Client: What surface does this minibinder cover on its target, the single-stranded DNA-binding protein from a Chloroflexota bacterium?

The target sequence is: MLNKCQIIGHLGADPEMRNSASGALVATFNVAVNYWFRDSDGASQEQTEWYSVVVSGREAELCQQYLFKGSRVYCEGPNRTRQYQTQEGELRYVTELYARSVKFLSPRSASPGTGPSESSFESDGAEPF

The starting binder is: SRRYRRELLELLERARDYLFKAYDRVAREAGESPAGQRMMELLMRMIVAVSDMIEAVEEAEDD

Predicted starting complex, target first:
């Protein structure tokens, strides 16, 4: 049986950090994935899909260090659906991507204090050899 | 060889940025077509491969 989701997108907010019951570090964040299509009138349209991503262990530590609102990221791993109960007692379901591989696609010069790296699209001015 | 490794990392990061620019352009212009979807998959694999190269260079420097 195979369950593998692969996304490239941008963080909607800084990662939230917590520890699991076993004490492992856990990072959670939402990733915006855009796609474009033409409607029946031929006009260009854009839609955004949001993915809830969960990362644990050493990769979560790296997410804390390298990811912030607007960061570009690749995430790969299984989707899992879990249920929880609201304060009103309603059952709700959430699907999360449990990322086993995370690649940080923003420039490394973008430190945690600089915010989202818009300049990564403008880095084509780098000098050649 | 520390200067060599730093220069290699800068080149690989630049290459990855260009691969993402191509990925983004295909997604915007042709993302719903079968050919565009195939190109995006190939570009995504290249982005991941370059990211693995960057990690390998960084790990060798730590040894």
């Amino acid at each position: 049986m195979l369950n593998k989701c692969q996304i490239i997108g941008h963080l909607g907010a800084d990662p939230e950090m917590r520890n699991s019951a076993s004490g492992a570090l856990v990072a959670t964040f939402n990733v915006a994935v855009n796609y474009w299509f033409r409607d029946s009138d031929g006009a260009s349209q854009e839609q955004t899909e949001w993915y809830s991503v969960v990362v644990s262990g050493r990769e979560a530590e790296l997410c804390q260090q390298y990811l912030f609102k607007g960061s570009r990221v690749y995430c790969e791993g299984p989707n899992r659906t879990r249920q929880y109960q609201t304060q009103e007692g309603e059952l709700r379901y959430v699907t999360e991507l449990y990322a086993r591989s995370v690649k940080f696609l923003s420039p490394r010069s973008a430190s945690p204090g600089t915010g989202p790296s818009e300049s990564s699209f403008e880095s084509d001015g780098a000098e050649p050899f | 060889s520390r200067r060599y490794r730093r220069e290699l990392l800068e080149l690989l990061e630049r290459a990855r940025d260009y691969l993402f620019k191509a990925y983004d352009r295909v997604a915007r212009e042709a993302g719903e077509s079968p050919a565009g979807q195939r190109m995006m998959e190939l570009l995504m694999r290249m982005i991941v491969a370059v990211s693995d190269m960057i990690e390998a260079v960084e790990e060798a420097e730590d040894d």

Consultant: Mostly a face of beta strands. The binder's two helices lie over the target's nonpolar and aromatic I8, W36, F37, Y74 and L105, alongside its positively charged R72 and K103. All structures and binding effects here are computed predictions, not measurements.

Client: What happens with Y23I/E58D in the binder?

Consultant: The modelled interaction gets much weaker, so the starting binder remains the working design. Originally, Y23 rests against target I8 and E58 forms a salt bridge with target R108. The variant cannot be placed reliably, so its contacts are unknown. Losing the aromatic ring or shortening the acid could each contribute.

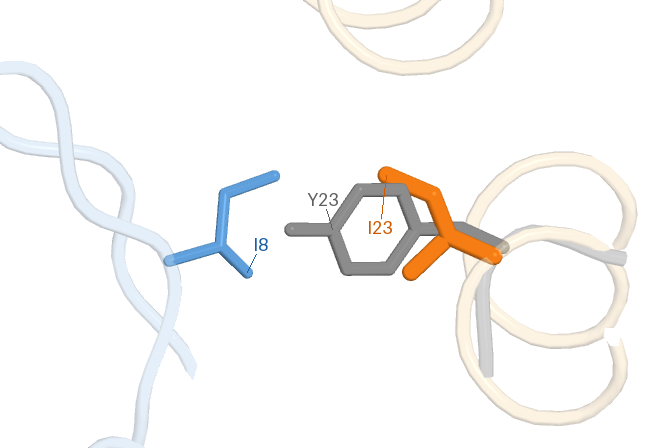
Y23I near target I8, with the variant laid onto the earlier pose, the old side chain gray, the new one orange and target residues blue. In every panel, a dashed line is a polar contact in that particular model; the text counts only contacts that most of the models share.

Client: How about Y18H?

Consultant: Predicted binding is about the same, and Y18 stays. Neither ring makes a lasting target contact from this position on the first helix, which probably explains the indifference.

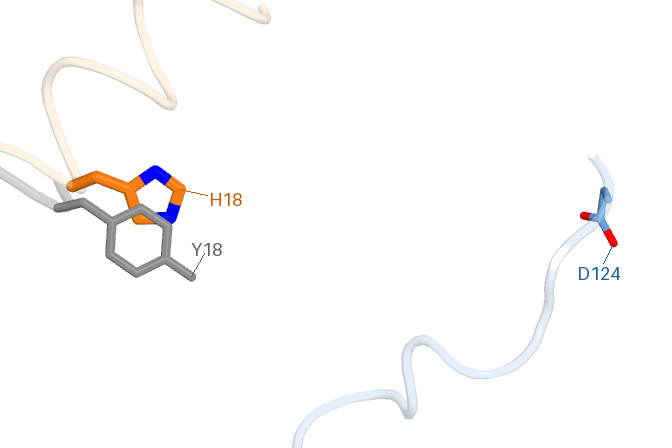
Binder mutation Y18H, shown with target D124.

Client: What does D52E do?

Consultant: It leaves the modelled interaction essentially unchanged and is not kept. On the second helix, D52 forms a salt bridge with target K103, whereas the longer glutamate only grazes it. Binder E55 gains packing against that lysine, which may compensate.

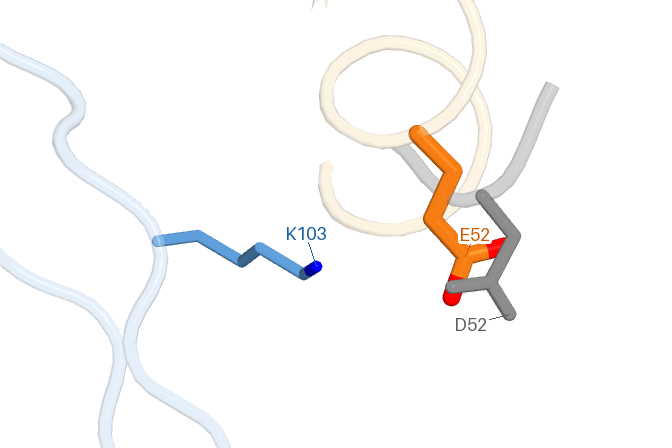
Binder mutation D52E beside target K103.

Client: And L11R/F20L?

Consultant: The modelled interaction gets stronger, and this variant becomes the working design. Position 11 has no stable target contact either way. Also on the first helix, F20 lies against target I8 and R72, while L20 meets R72 and L105. Binder D24 gains a salt bridge with R72. Perhaps the smaller leucine lets that charge pair form, though the two mutations' effects cannot be separated.

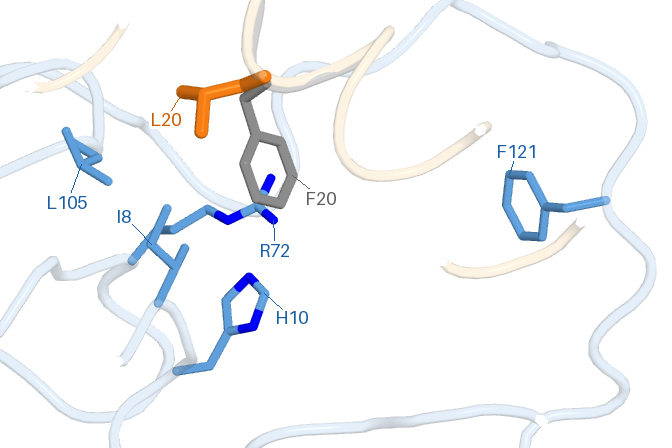
F20L among target I8, H10, R72, L105 and F121.

Client: What comes of E13Y/A15R?

Consultant: Predicted binding strengthens, and both mutations are carried forward. The binder shifts on the target, but neither first-helix position holds a consistent contact before or after, so the contacts don't explain the gain.

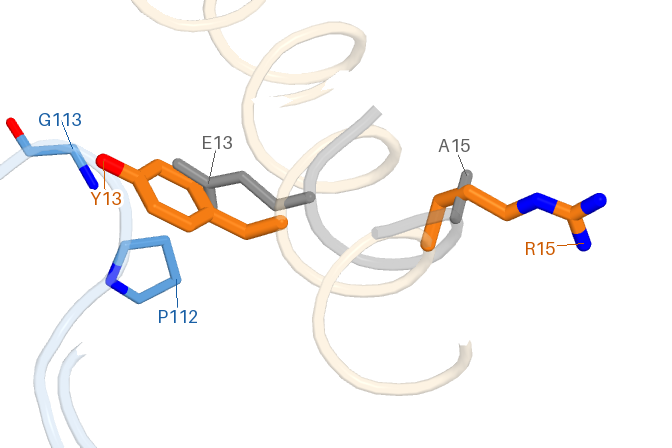
E13Y and A15R, shown with target P112 and G113.

Client: How does Y13H/D52E compare?

Consultant: The modelled interaction holds about level, so the working design keeps Y13 and D52. Histidine, like tyrosine, finds no regular partner at position 13. Glutamate at 52 again trades the salt bridge to target K103 for a glancing touch, suggesting that this particular bridge is dispensable.

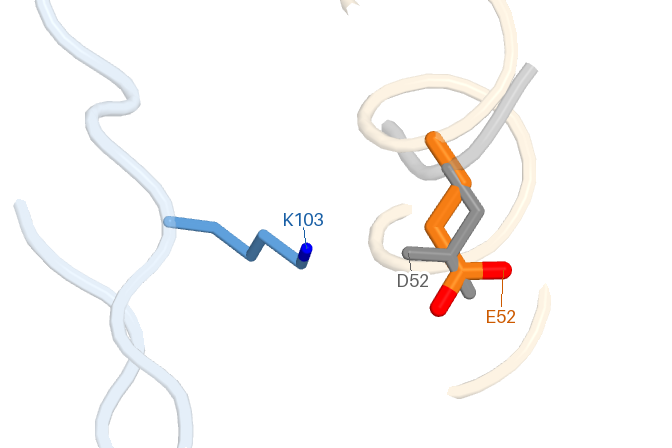
The D52E mutation with target K103.

Client: What about L9M/R28Q?

Consultant: There is no real change in predicted binding, and neither mutation is adopted. Position 9 makes no persistent target contact in either form. On the first helix, Q28 leans against target W36 as R28 does, so that contact seems not to need a positive charge.

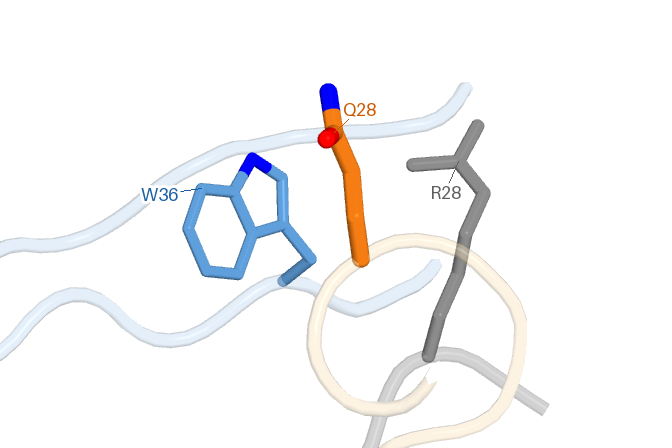
Binder mutation R28Q next to target W36.

Client: And D24Q/M44L?

Consultant: This pair makes the modelled interaction far weaker and is dropped. Neutral Q24 loses the salt bridge to target R72 and only brushes W36. On the second helix, M44 touches target Q6, I8 and Y74, while the branched leucine misses I8. The binder also moves, separating its L20 from target R72 and its Y23 from target I8. The lost charge pair is a plausible cause, but either mutation could contribute.

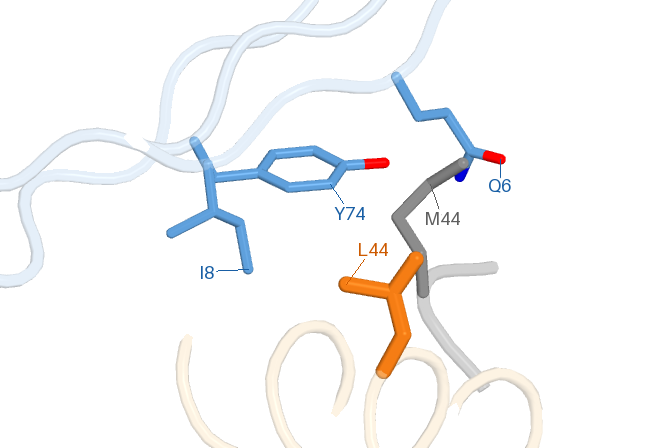
M44L with target Q6, I8 and Y74.

Client: What is the effect of E10R?

Consultant: Computed binding stays much as it is, and E10 is retained. The pose changes, but neither side chain engages the target steadily, so the reversed charge apparently has little to act on.

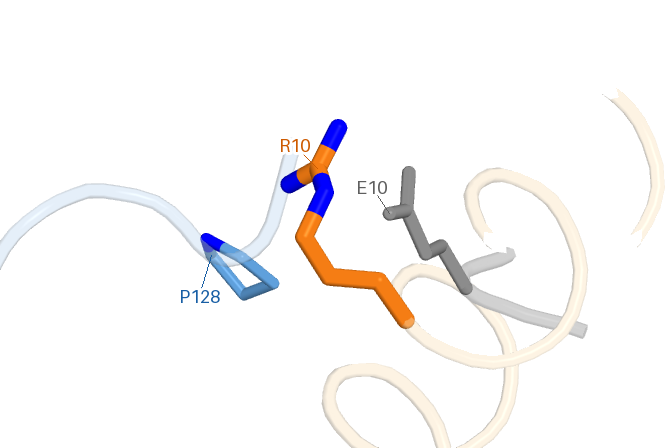
Binder mutation E10R, shown with target P128.

Client: How does L20H fare?

Consultant: The modelled interaction weakens sharply, so leucine stays. L20 nestles against target R72 and L105. In a shifted pose, histidine still touches R72 and even hydrogen-bonds to it, but loses L105. Since phenylalanine and leucine each reach a nonpolar target residue, I infer that hydrophobic packing matters more here than an added hydrogen bond. A polar ring is also costlier to take out of water.

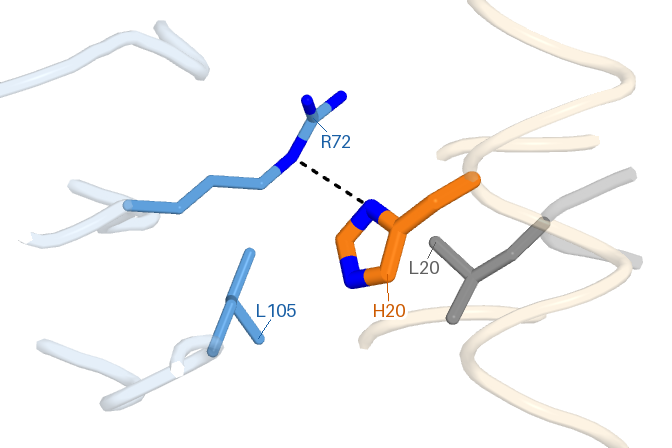
L20H beside target R72 and L105.

Client: What happens with D24P/R28L?

Consultant: Predicted binding is much weaker, and the variant is set aside. P24 sits against target W36 instead of pairing with R72, while L28 keeps W36 and adds target F37 and S44. As the binder repositions, its L20 and I47 reach target I8, but its Y23, E32 and M44 lose I8, F37 and Q6, respectively. The new packing apparently cannot offset the losses, and proline, which lacks a backbone amide hydrogen, may also distort the helix.

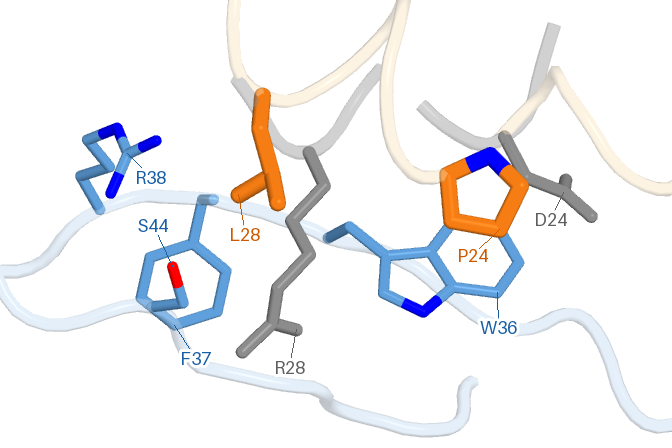
R28L and D24P with target W36, F37, R38 and S44, the old binder laid onto the new pose.

Client: And M46Q?

Consultant: It makes the modelled interaction stronger and joins the working design. Neither methionine nor glutamine has a lasting target contact at this second-helix position. The pose shifts, but the contacts leave the improvement unexplained.

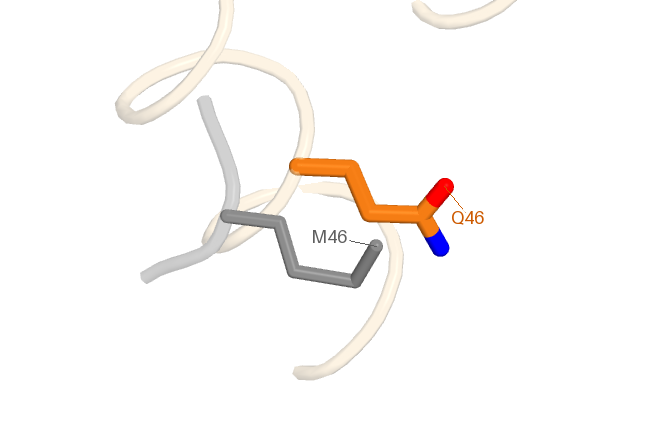
Binder mutation M46Q, with no target residue close enough to draw.

Client: What does S51A/E58Y do?

Consultant: Predicted strength hardly moves, so neither is kept. A51 lies against target K103 just as serine does. E58 has no stable contact in the working design, whereas Y58 rests on target R108. In the altered pose, binder Y13 touches target E118 and binder V48 reaches K103. Binder R16 gains a salt bridge to E118 but loses its hydrogen bond to the target's F104 backbone. These gains and losses may cancel.

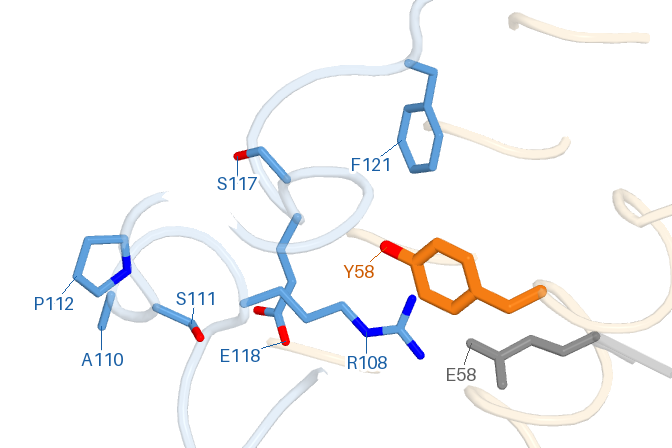
E58Y with nearby target residues, including R108, E118 and F121.

Client: How about L9Q/D24S?

Consultant: The modelled interaction gets weaker, and the working design stands. Position 9 still has no steady partner. The short, neutral S24 gives up the salt bridge to target R72 without a replacement, and the binder shifts. Each variant so far that removes D24 does worse, which implicates that bridge, although each carries another mutation too.

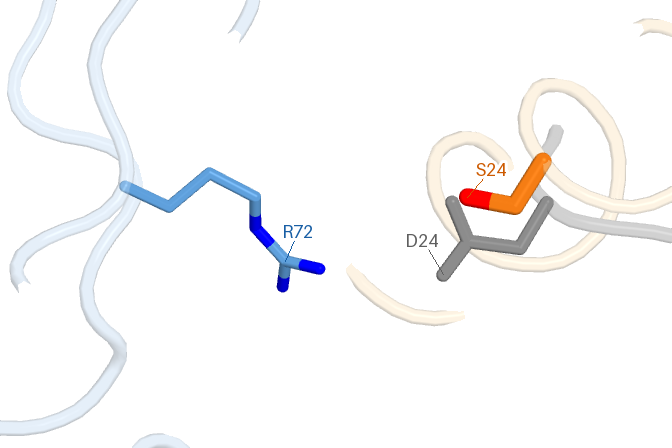
Binder mutation D24S with target R72.

Client: What comes of R16L/E58Y?

Consultant: Modelled binding is about equal, and the pair is not taken up. L16 preserves the arginine's packing against target L105, but its side chain cannot hydrogen-bond to the F104 backbone. Y58 again meets target R108. With the pose adjusted, binder Y13 reaches target P107, while binder E55 loses its salt bridge to K103. Added packing may balance the lost polar contacts.

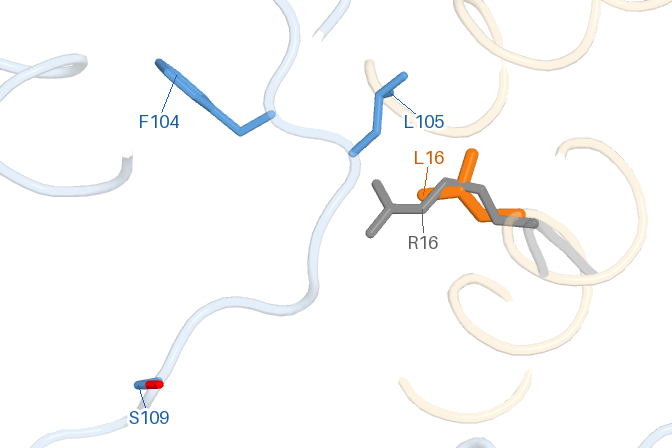
R16L near target F104, L105 and S109.

Client: And A27I?

Consultant: That weakens the modelled interaction, so alanine remains. Both side chains contact target W36 from the first helix, so the contacts alone give no reason. The bulkier, beta-branched isoleucine may crowd the tryptophan or suit the helix less well.

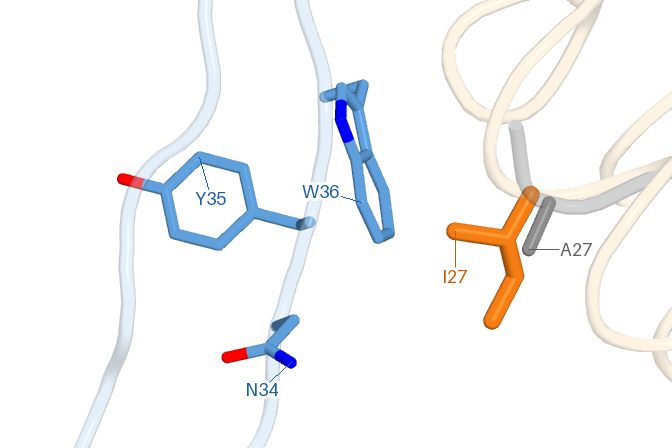
A27I beside target N34, Y35 and W36.

Client: What about Y23F/M44A?

Consultant: The predicted interaction is roughly unchanged, and neither mutation is carried forward. F23 keeps the tyrosine's contact with target I8, suggesting the hydroxyl is unnecessary. In a shifted pose, A44 loses target Q6 and Y74 and only skims I8. Methionine may therefore matter less than its contacts imply, unless F23 compensates. That also makes D24Q the likelier cause of the loss with D24Q/M44L.

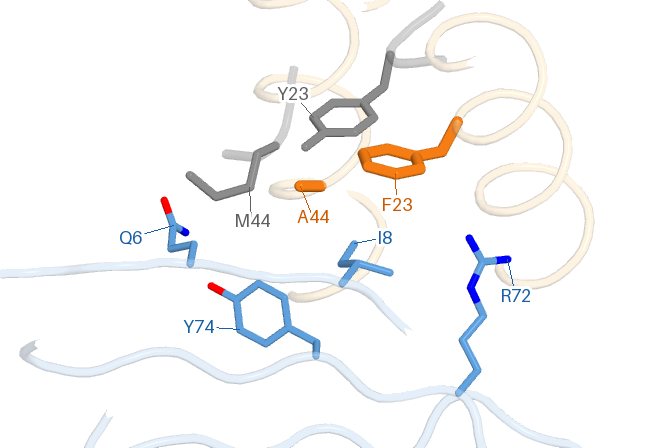
M44A and Y23F with target Q6, I8, R72 and Y74.

Client: Which design comes out best overall?

Consultant: The one carrying L11R/E13Y/A15R/F20L/M46Q. Its modelled interaction is far stronger than the starting binder's, and its interface is predicted with confidence.

Its sequence is: SRRYRRELLERLYRRRDYLLKAYDRVAREAGESPAGQRMMELLMRQIVAVSDMIEAVEEAEDD

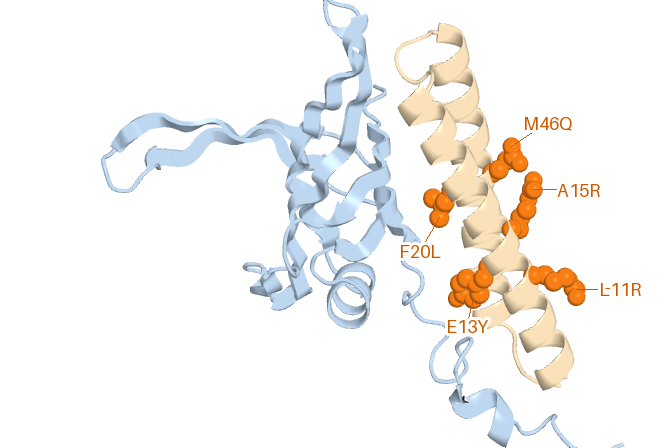
The whole final complex, with the target pale blue, the binder pale orange and side chains that differ from the start as orange spheres.

Client: So what does this target want from a binder?

Consultant: On the first helix, the predictions favor a hydrophobic residue such as leucine at 20, against target R72 and L105, and aspartate at 24 to pair with R72. They also favor a small residue at 27 against target W36, and probably an aromatic ring at 23 over target I8. The evidence for 23 and 24 comes only from paired mutations.

Binder R16 meets target F104 and L105, R28 meets W36, and the loop's E32 meets F37. On the second helix, nonpolar M44, I47 and V48 cover target I8, Y74 and L105, while S51 and the acidic D52 and E55 surround target K103. Positions 16, 28, 44, 51 and 52 each tolerate a substitution in at least one variant. Some predicted gains, such as that from M46Q, arise without direct contact.

The predictions argue against histidine at 20, isoleucine at 27, and probably isoleucine at 23 or a neutral residue at 24. They favor preserving the packing and charge pair around target R72 over simply adding contacts.